Mutating a minibinder against a bacterial rubrerythrin domain

The starting design is a helical minibinder of 66 residues, set against the helices of a bacterial rubrerythrin diiron-binding domain-containing protein. Every structure and binding effect described here comes from computation, with nothing measured.

Target: MIAHDETQVWRLIMDVYEFAMQMEKDGEEHYLDLVKRSSSPGLQKIFTLLAGEEVEHYKYIDQLRQQSAVPQVKNRKVLKNVRNIFIEMREQKEATQAETAITIDAYRHARDIEEKSKTFYLERAKETKDGKIKLIFEQLAAEEEKHLHIMQNIVDFVSRSDPGNWLENAEWHHIDEY

Starting design: MEEFVREFFRRYGAEEYIEEFLELYREYGNFKFFAFYDFKERVRKRHPSEEIDRFLVEFFRSLARR

The predicted pose of the binder on its target:
């Protein structure tokens, strides 16, 4: 009886999909907060994009949890889209204002969480014996890696003593993988 | 949230963990789930037991419903 109850409790504590869905929901909320905090129209577009990415990740995990069709993780070209936003910011000569220390810390926090999210998915991929689910977790980890690079570029941009030079010199070259 | 955590932890005899969780919760801000995940890993390392696991599951469910 007790061992039976504990087995069901352990199964629920090991519901990795519920954990992942809450993780993605928190991420969406954070990026929507960053839209409100940022004074940069270009960065606001990027954070809106990233919030949308978290919503899609939530949906993928929910499909896995419901044991319906195995979802396909789409290539949403997030790195290319962000690169184009930086290009637009430079072409518009977007005015750069110093972000507050609290806002920059919030950007660093998002960057650090993207790395934790990547690690979370890689660990889940190691734990599953289902090759299709393993591939999906590896793909989600790769998506979080892209978000990590985006946030690192944003942190570098807003932390420069002259952010205008960052834009003018196209220093976002780390965005694209090659 | 602090009042909920204090009441829940006291009910389950986990008063010694209240301040540790609340520190993580405040540190993680919007990322409340990572606060719990980090807390869970810390507690399991120090006190691996089925009783602790049961407490953590009940807390996660109560937290997720908020």
């Amino acid at each position: 009886m007790i061992a039976h109850d504990e087995t069901q409790v352990w199964r629920l504590i090991m519901d990795v999909y519920e954990f992942a869905m809450q993780m993605e929901k928190d991420g969406e909320e954070h990026y929507l907060d960053l839209v409100k905090r940022s004074s940069s129209p270009g960065l606001q577009k990027i954070f809106t994009l990233l919030a949308g990415e978290e919503v899609e990740h939530y949906k993928y995990i929910d499909q896995l949890r419901q044991q319906s069709a195995v979802p396909q993780v789409k290539n949403r070209k997030v790195l290319k889209n962000v690169r184009n936003i930086f290009i637009e910011m430079r072409e518009q000569k977007e005015a750069t204002q110093a972000e507050t220390a609290i806002t920059i810390d919030a950007y660093r926090h998002a960057r650090d969480i993207e790395e934790k999210s990547k690690t979370f998915y890689l660990e889940r991929a190691k734990e599953t014996k289902d090759g299709k689910i393993k591939l999906i977790f590896e793909q989600l980890a790769a998506e979080e890696e892209k978000h990590l690079h985006i946030m690192q570029n944003i942190v570098d941009f807003v932390s420069r003593s002259d952010p205008g030079n960052w834009l003018e010199n196209a220093e976002w070259h780390h965005i694209d993988e090659y | 949230m602090e009042e909920f955590v204090r009441e829940f932890f006291r009910r389950y005899g986990a008063e010694e963990y209240i301040e540790e969780f609340l520190e993580l919760y405040r540190e993680y801000g919007n990322f409340k789930f990572f606060a719990f995940y980090d807390f869970k890993e810390r507690v399991r390392k120090r006190h691996p037991s089925e009783e602790i696991d049961r407490f953590l599951v009940e807390f996660f469910r109560s937290l997720a419903r908020r």

Binder Y28, in helix 2, rests against target I113 and K116. In the following loop, N30 hydrogen-bonds to target H30, and F31 lies among target D26, H30, H109 and I113. Helix 3 opens with K32 and F33, whose backbones hydrogen-bond to target D26; K32 also forms a salt bridge with it. Binder F33 touches target F19, Q22 and M23, F34 touches target M23, I113 and K116, and Y37 meets target F120.

Each step mutates the binder and is compared with the working design, the best one up to that point.

Step 1. Does V57S compromise recognition of the target? Prediction: No, recognition improves greatly. In helix 4, valine makes no lasting contact, whereas serine touches target I13 and hydrogen-bonds to its backbone, something a valine side chain cannot do. The binder also settles differently: F36 and Y37 reach target M14, and Y37 trades target F120 for F19, while F33 leaves target M23. The new hydrogen bond may anchor this arrangement. V57S enters the working design.

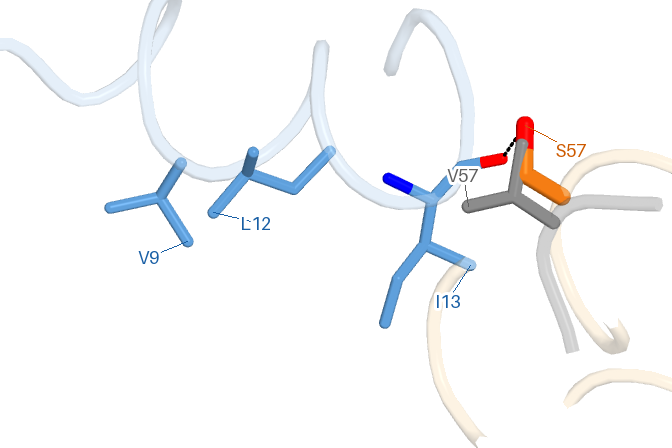
V57S beside target V9, L12 and I13, with the old side chain gray, the new one orange and target residues blue. Each close-up shows one of several predicted models, with close polar atoms joined by dashes; the text counts only contacts that most of the models share.

Step 2. Is it true that F33Y/Y37L/S57R would leave binding unaffected? Prediction: No, binding would drop sharply. Before the change, F33 and Y37 of helix 3 together cover target W10, M14, F19 and Q22, and S57 bonds to target I13. Afterward, the complex cannot be modelled reliably. Losing the small hydroxyl at 57 or the ring at 37 could be responsible, as could the added hydroxyl at 33. None is kept.

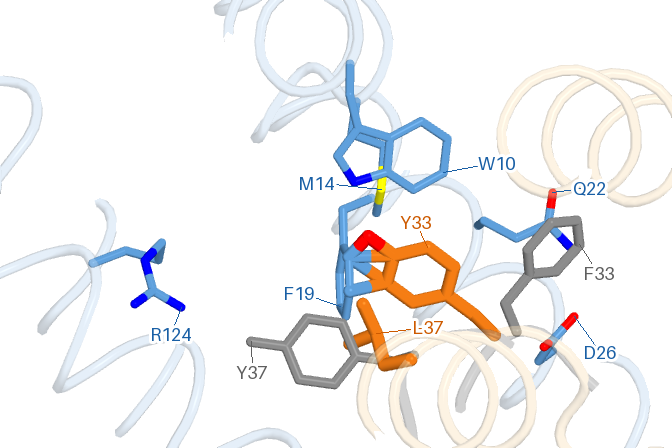
F33Y and Y37L with target W10, M14, F19, Q22, D26 and R124.

Step 3. Is N30K a gain-of-affinity substitution? Prediction: No, affinity is about the same. The loop asparagine both touches and hydrogen-bonds to target H30; lysine holds a hydrogen bond to it through the backbone. Binder F31 loses contact with target D26, and the K32 salt bridge opens, apparently at little net cost. The working design keeps N30.

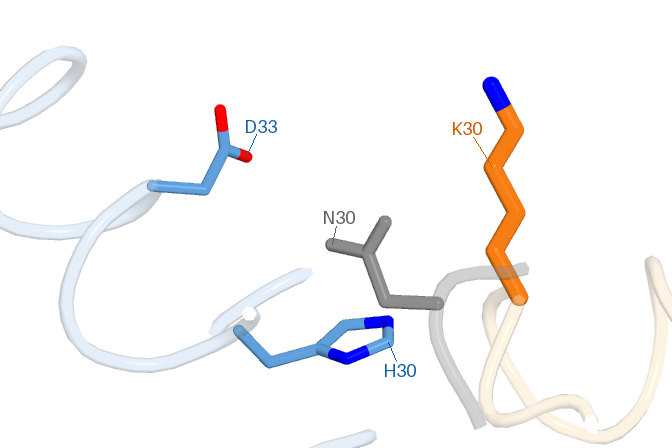
N30K with target H30 and D33.

Step 4. Does F60R compromise recognition of the target? Prediction: Yes, severely. F60 extends from helix 4 onto target M14, E18 and F19, and with arginine there is no dependable placement of the binder. Although arginine might seem a partner for target E18, the methionine and phenylalanine beside it probably need a nonpolar cover. F60 stays.

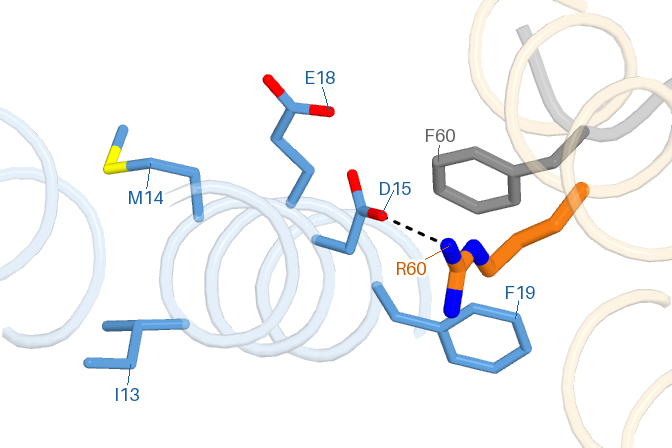
F60R with target I13, M14, D15, E18 and F19.

Step 5. Would F31Y/K40M/A64I leave binding unaffected? Prediction: No, binding would rise. In the loop, tyrosine keeps the contacts of F31 and adds target G27. In helix 3, methionine adds target V9 to the I13 and M14 that lysine touches, removing a charge from a greasy patch. In helix 4, isoleucine reaches target E18 as well as the Q22 that alanine meets. Each plausibly fills out the interface, but their shares cannot be separated. All three are carried forward.

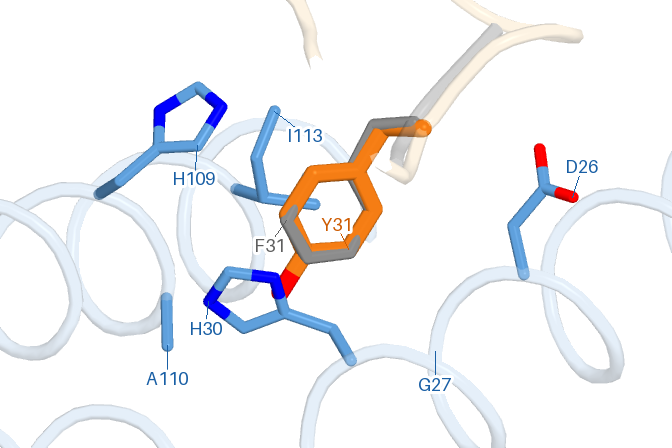
F31Y with target D26, G27, H30, H109, A110 and I113.

Step 6. With Y31 now next door, is N30K a gain-of-affinity substitution? Prediction: No, affinity is essentially unchanged. This time lysine gives up the hydrogen bond to target H30 and lies against both H30 and D33 of the target. The added contact may offset the lost bond, which appears dispensable here. N30 remains.

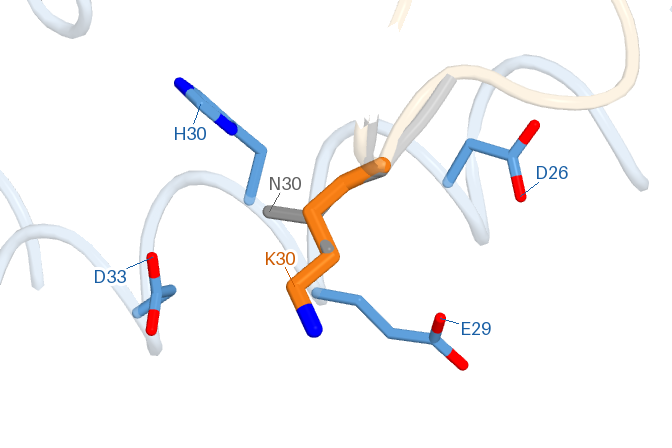
N30K with target D26, E29, H30 and D33.

Step 7. Does N30T compromise recognition of the target? Prediction: Yes, recognition is badly compromised. Asparagine bonds to target H30, while threonine yields no trustworthy model of the complex. Since lysine manages without that bond, its loss is an unlikely explanation. Threonine branches close to the backbone and may disfavor the loop shape that presents Y31 and K32. The mutation is dropped.

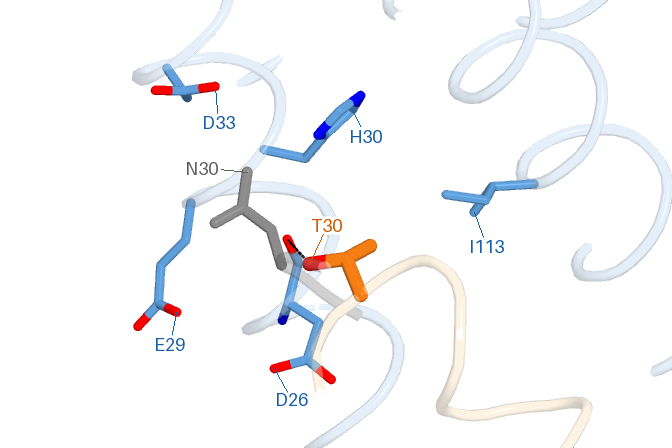
N30T with target D26, E29, H30, D33 and I113.

Step 8. Is it true that Y31M/K32I/R44I would leave binding unaffected? Prediction: No, binding would fall steeply. Methionine in the loop misses target G27 and H109, which tyrosine reaches. Isoleucine at 32 only grazes target D26, losing both the salt bridge and the backbone hydrogen bond. Farther along helix 3, I44 keeps target V9 but not I13. Binder N30 also lets go of target H30, though Y37 gains target F120. A loosened grip around the loop is a likely cause, with no single mutation isolated. The working design stands.

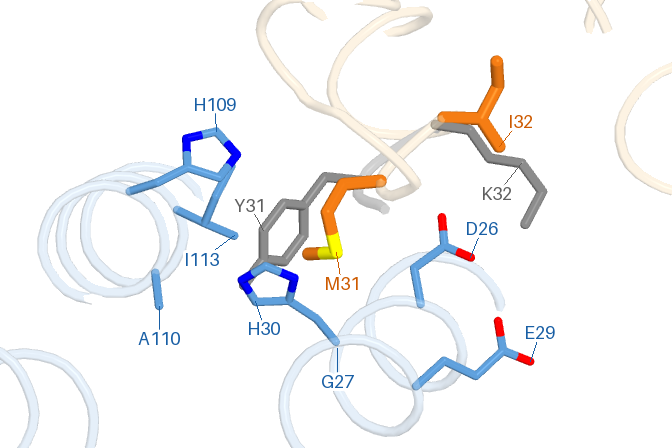
Y31M and K32I with target D26, G27, E29, H30, H109, A110 and I113.

Step 9. Does Y37N/F60H bring a gain in affinity? Prediction: No, it reduces affinity greatly. Binder Y37 spans target W10, M14 and F19, but asparagine touches only F19. Binder F60 spans target M14, E18 and F19, but histidine touches only M14. The smaller, more polar pair probably leaves this hydrophobic surface poorly covered. Both original rings are retained.

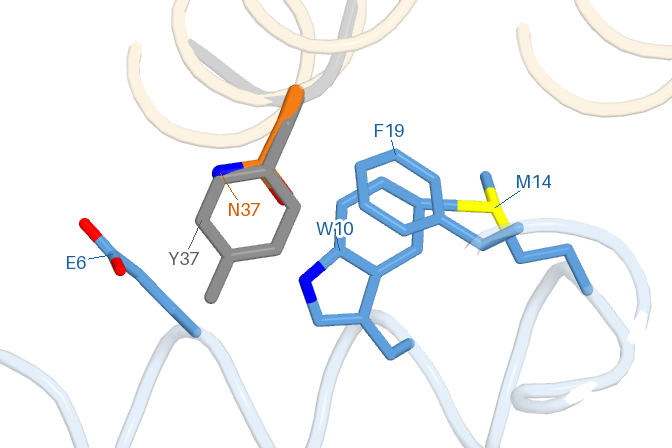
Y37N with target E6, W10, M14 and F19.

Step 10. Does R44Y compromise recognition of the target? Prediction: No, recognition is about the same. Arginine in helix 3 lies against target V9 and I13, and tyrosine keeps only V9. Neither the positive charge nor this contact with target I13 seems essential. With no clear gain, R44 stays.

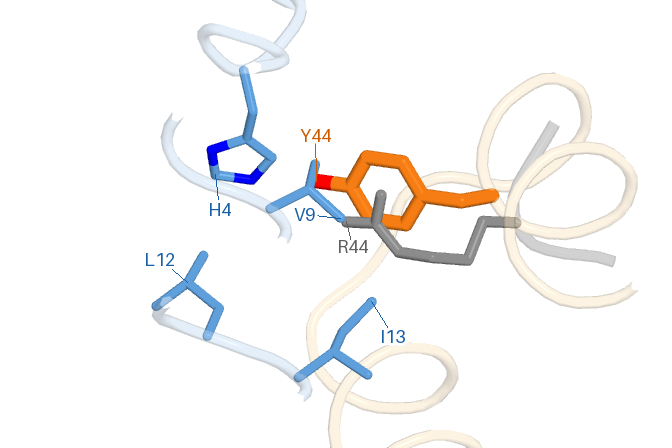
R44Y with target H4, V9, L12 and I13.

Step 11. Would R44N leave binding unaffected? Prediction: No, binding would drop. Like tyrosine, asparagine keeps target V9 and loses I13, so that loss alone does not explain the result. A short polar side chain may shield V9 less well. Distant contacts change too: binder N30 leaves target H30 and the K32 salt bridge breaks, while binder F33, F34 and Y37 gain contacts with target D26, S117 and R124, respectively. R44N is set aside.

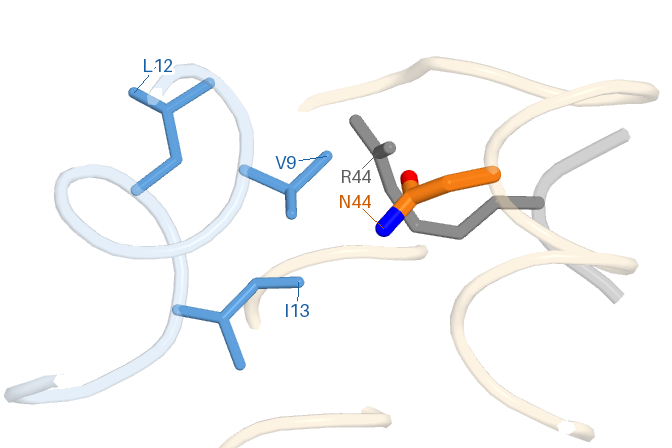
R44N with target V9, L12 and I13.

Step 12. Is K32E/F36N a gain-of-affinity change? Prediction: No, affinity falls a long way. Both sites lie in helix 3. Glutamate retains the backbone hydrogen bond to target D26 but replaces the salt bridge with a pairing of like charges. Asparagine loses the contact that F36 makes with target M14. In helix 4, L56 and I64 part from target I13 and Q22, respectively. Charge repulsion, lost hydrophobic contact or both could be the cause. Neither mutation is adopted.

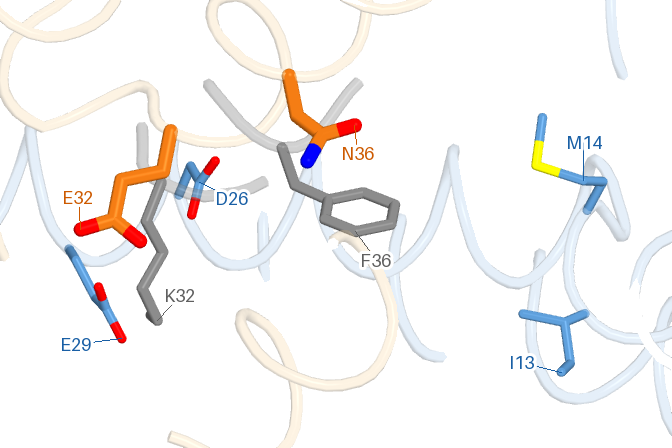
K32E and F36N with target I13, M14, D26 and E29.

Step 13. Does E16K/S62A compromise recognition of the target? Prediction: No, recognition improves. Neither position 16 in helix 2 nor position 62 in helix 4 holds a contact with the target, before or after, so the contacts do not explain the gain. Alanine generally favors helices more than serine does, and lysine may ease repulsion among nearby binder glutamates, but these are conjectures. Both join the working design.

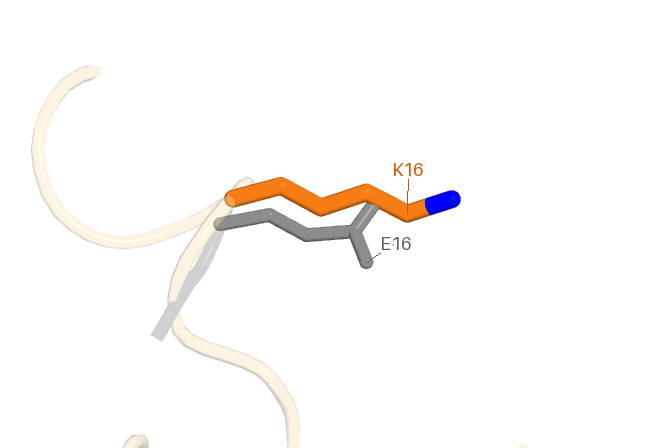
E16K, with no target residue near enough to be drawn.

Step 14. Is it true that E27R would leave binding unaffected? Prediction: Yes, essentially unaffected. Glutamate and arginine alike only brush target H109 from helix 2. This position is probably too peripheral for a charge reversal to matter. E27 is kept.

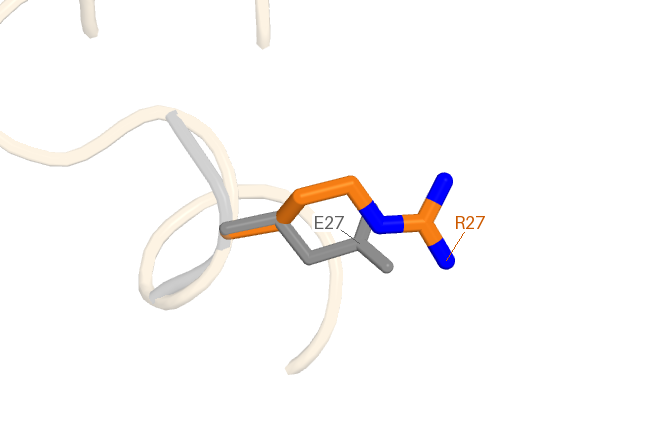
E27R, with no target residue near enough to be drawn.

Step 15. Is F36M a gain-of-affinity substitution? Prediction: No, it reduces affinity substantially. Phenylalanine in helix 3 rests on target M14, whereas methionine meets target F19 instead. Binder N30 loses target H30 and Y31 loses target H109, even as F33 and F34 gain contacts around target M23 and D26. Being hydrophobic seems insufficient here; the rigid ring may help seat the whole helix. F36 stays.

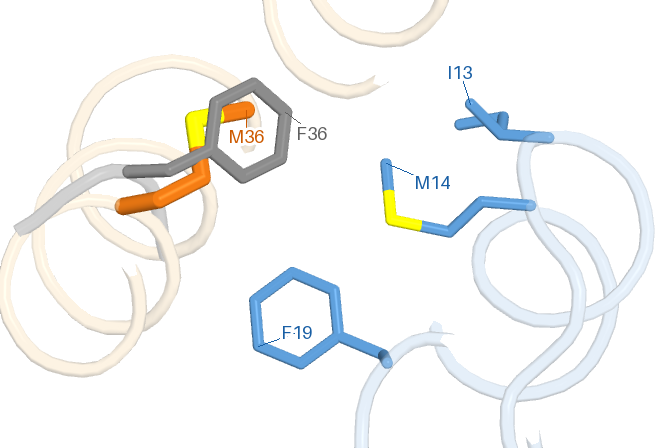
F36M with target I13, M14 and F19.

Step 16. Does E27Q/N30H/Y37D compromise recognition of the target? Prediction: Yes, heavily. Glutamine at 27 skims target H109, as glutamate does. Histidine in the binder loop still touches target H30 but hydrogen-bonds to target D33 instead, and binder Y31 bonds to target H30 while leaving H109. Aspartate at 37 keeps target F19 and loses W10 and M14. A charge on that hydrophobic patch is the likeliest culprit, though it is not tested alone. All three are discarded.

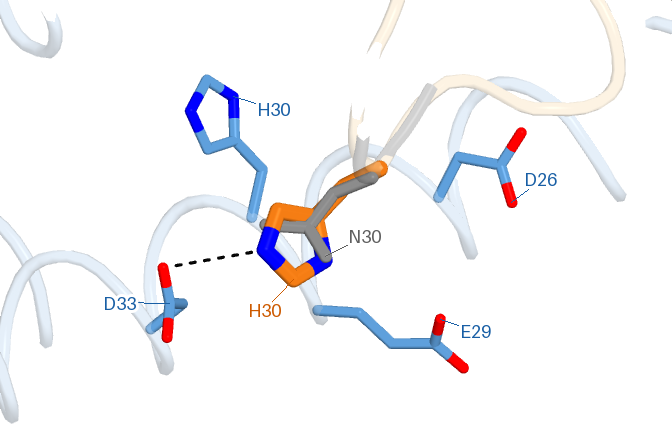
N30H with target D26, E29, H30 and D33.

Step 17. Would R44L/I64N leave binding unaffected? Prediction: No, binding would drop markedly. Leucine preserves the contacts of R44 with target V9 and I13. Asparagine at 64 hydrogen-bonds to target E18 and Q22, which isoleucine simply lies against, and binder Y31 gains a bond to target H30. However, the K32 salt bridge disappears and F34 leaves target F19. The new bonds may not repay the cost of displacing water, but either mutation could be at fault. Neither is kept.

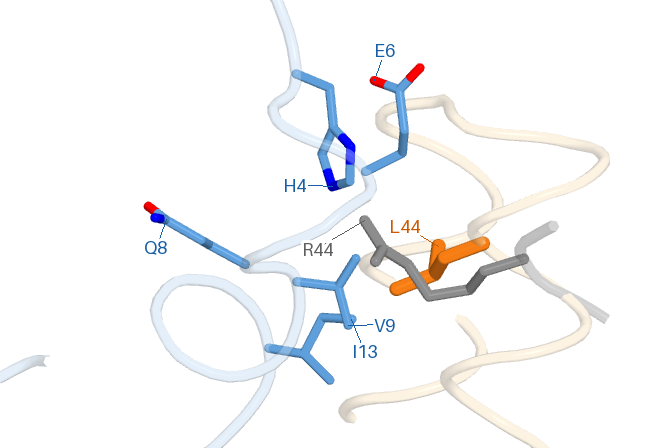
R44L with target H4, E6, Q8, V9 and I13.

The best design overall is the one from step 13, carrying E16K/F31Y/K40M/V57S/S62A/A64I. It is predicted to bind far better than the start, and its interface is modelled with confidence.

Final design: MEEFVREFFRRYGAEKYIEEFLELYREYGNYKFFAFYDFMERVRKRHPSEEIDRFLSEFFRALIRR

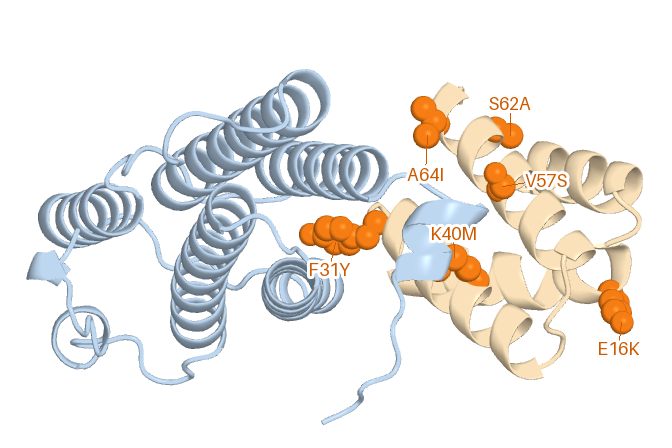
The final complex, with the target pale blue, the binder pale orange and side chains that differ from the start as orange spheres.

What does this target want from a binder? The predictions favor broad nonpolar cover over target V9, W10, I13, M14 and F19, with aromatic rings at binder positions 36, 37 and 60. Single mutations support F36 and F60, while the case for Y37 rests on combinations. They also favor a small hydrogen-bonding side chain, serine, at 57 beside the backbone of target I13. Nonpolar M40 and I64 extend this surface, though their support is shared with Y31.

Toward target D26, H30 and I113, the favored designs keep aromatics at binder 28, 31, 33 and 34, along with K32 and the backbone bonds from 32 and 33 to target D26. Position 30 accepts asparagine or lysine, 44 accepts a large side chain such as arginine or tyrosine, and 27 tolerates either charge. Away from the interface, K16 and A62 are favored as a pair.

The predictions argue against threonine at 30, methionine at 36, asparagine at 44 and arginine at 60. Combinations that strip the positive charge from 32 or put small polar residues on the hydrophobic patch also fare poorly, and extra hydrogen bonds are no guarantee of better predicted binding.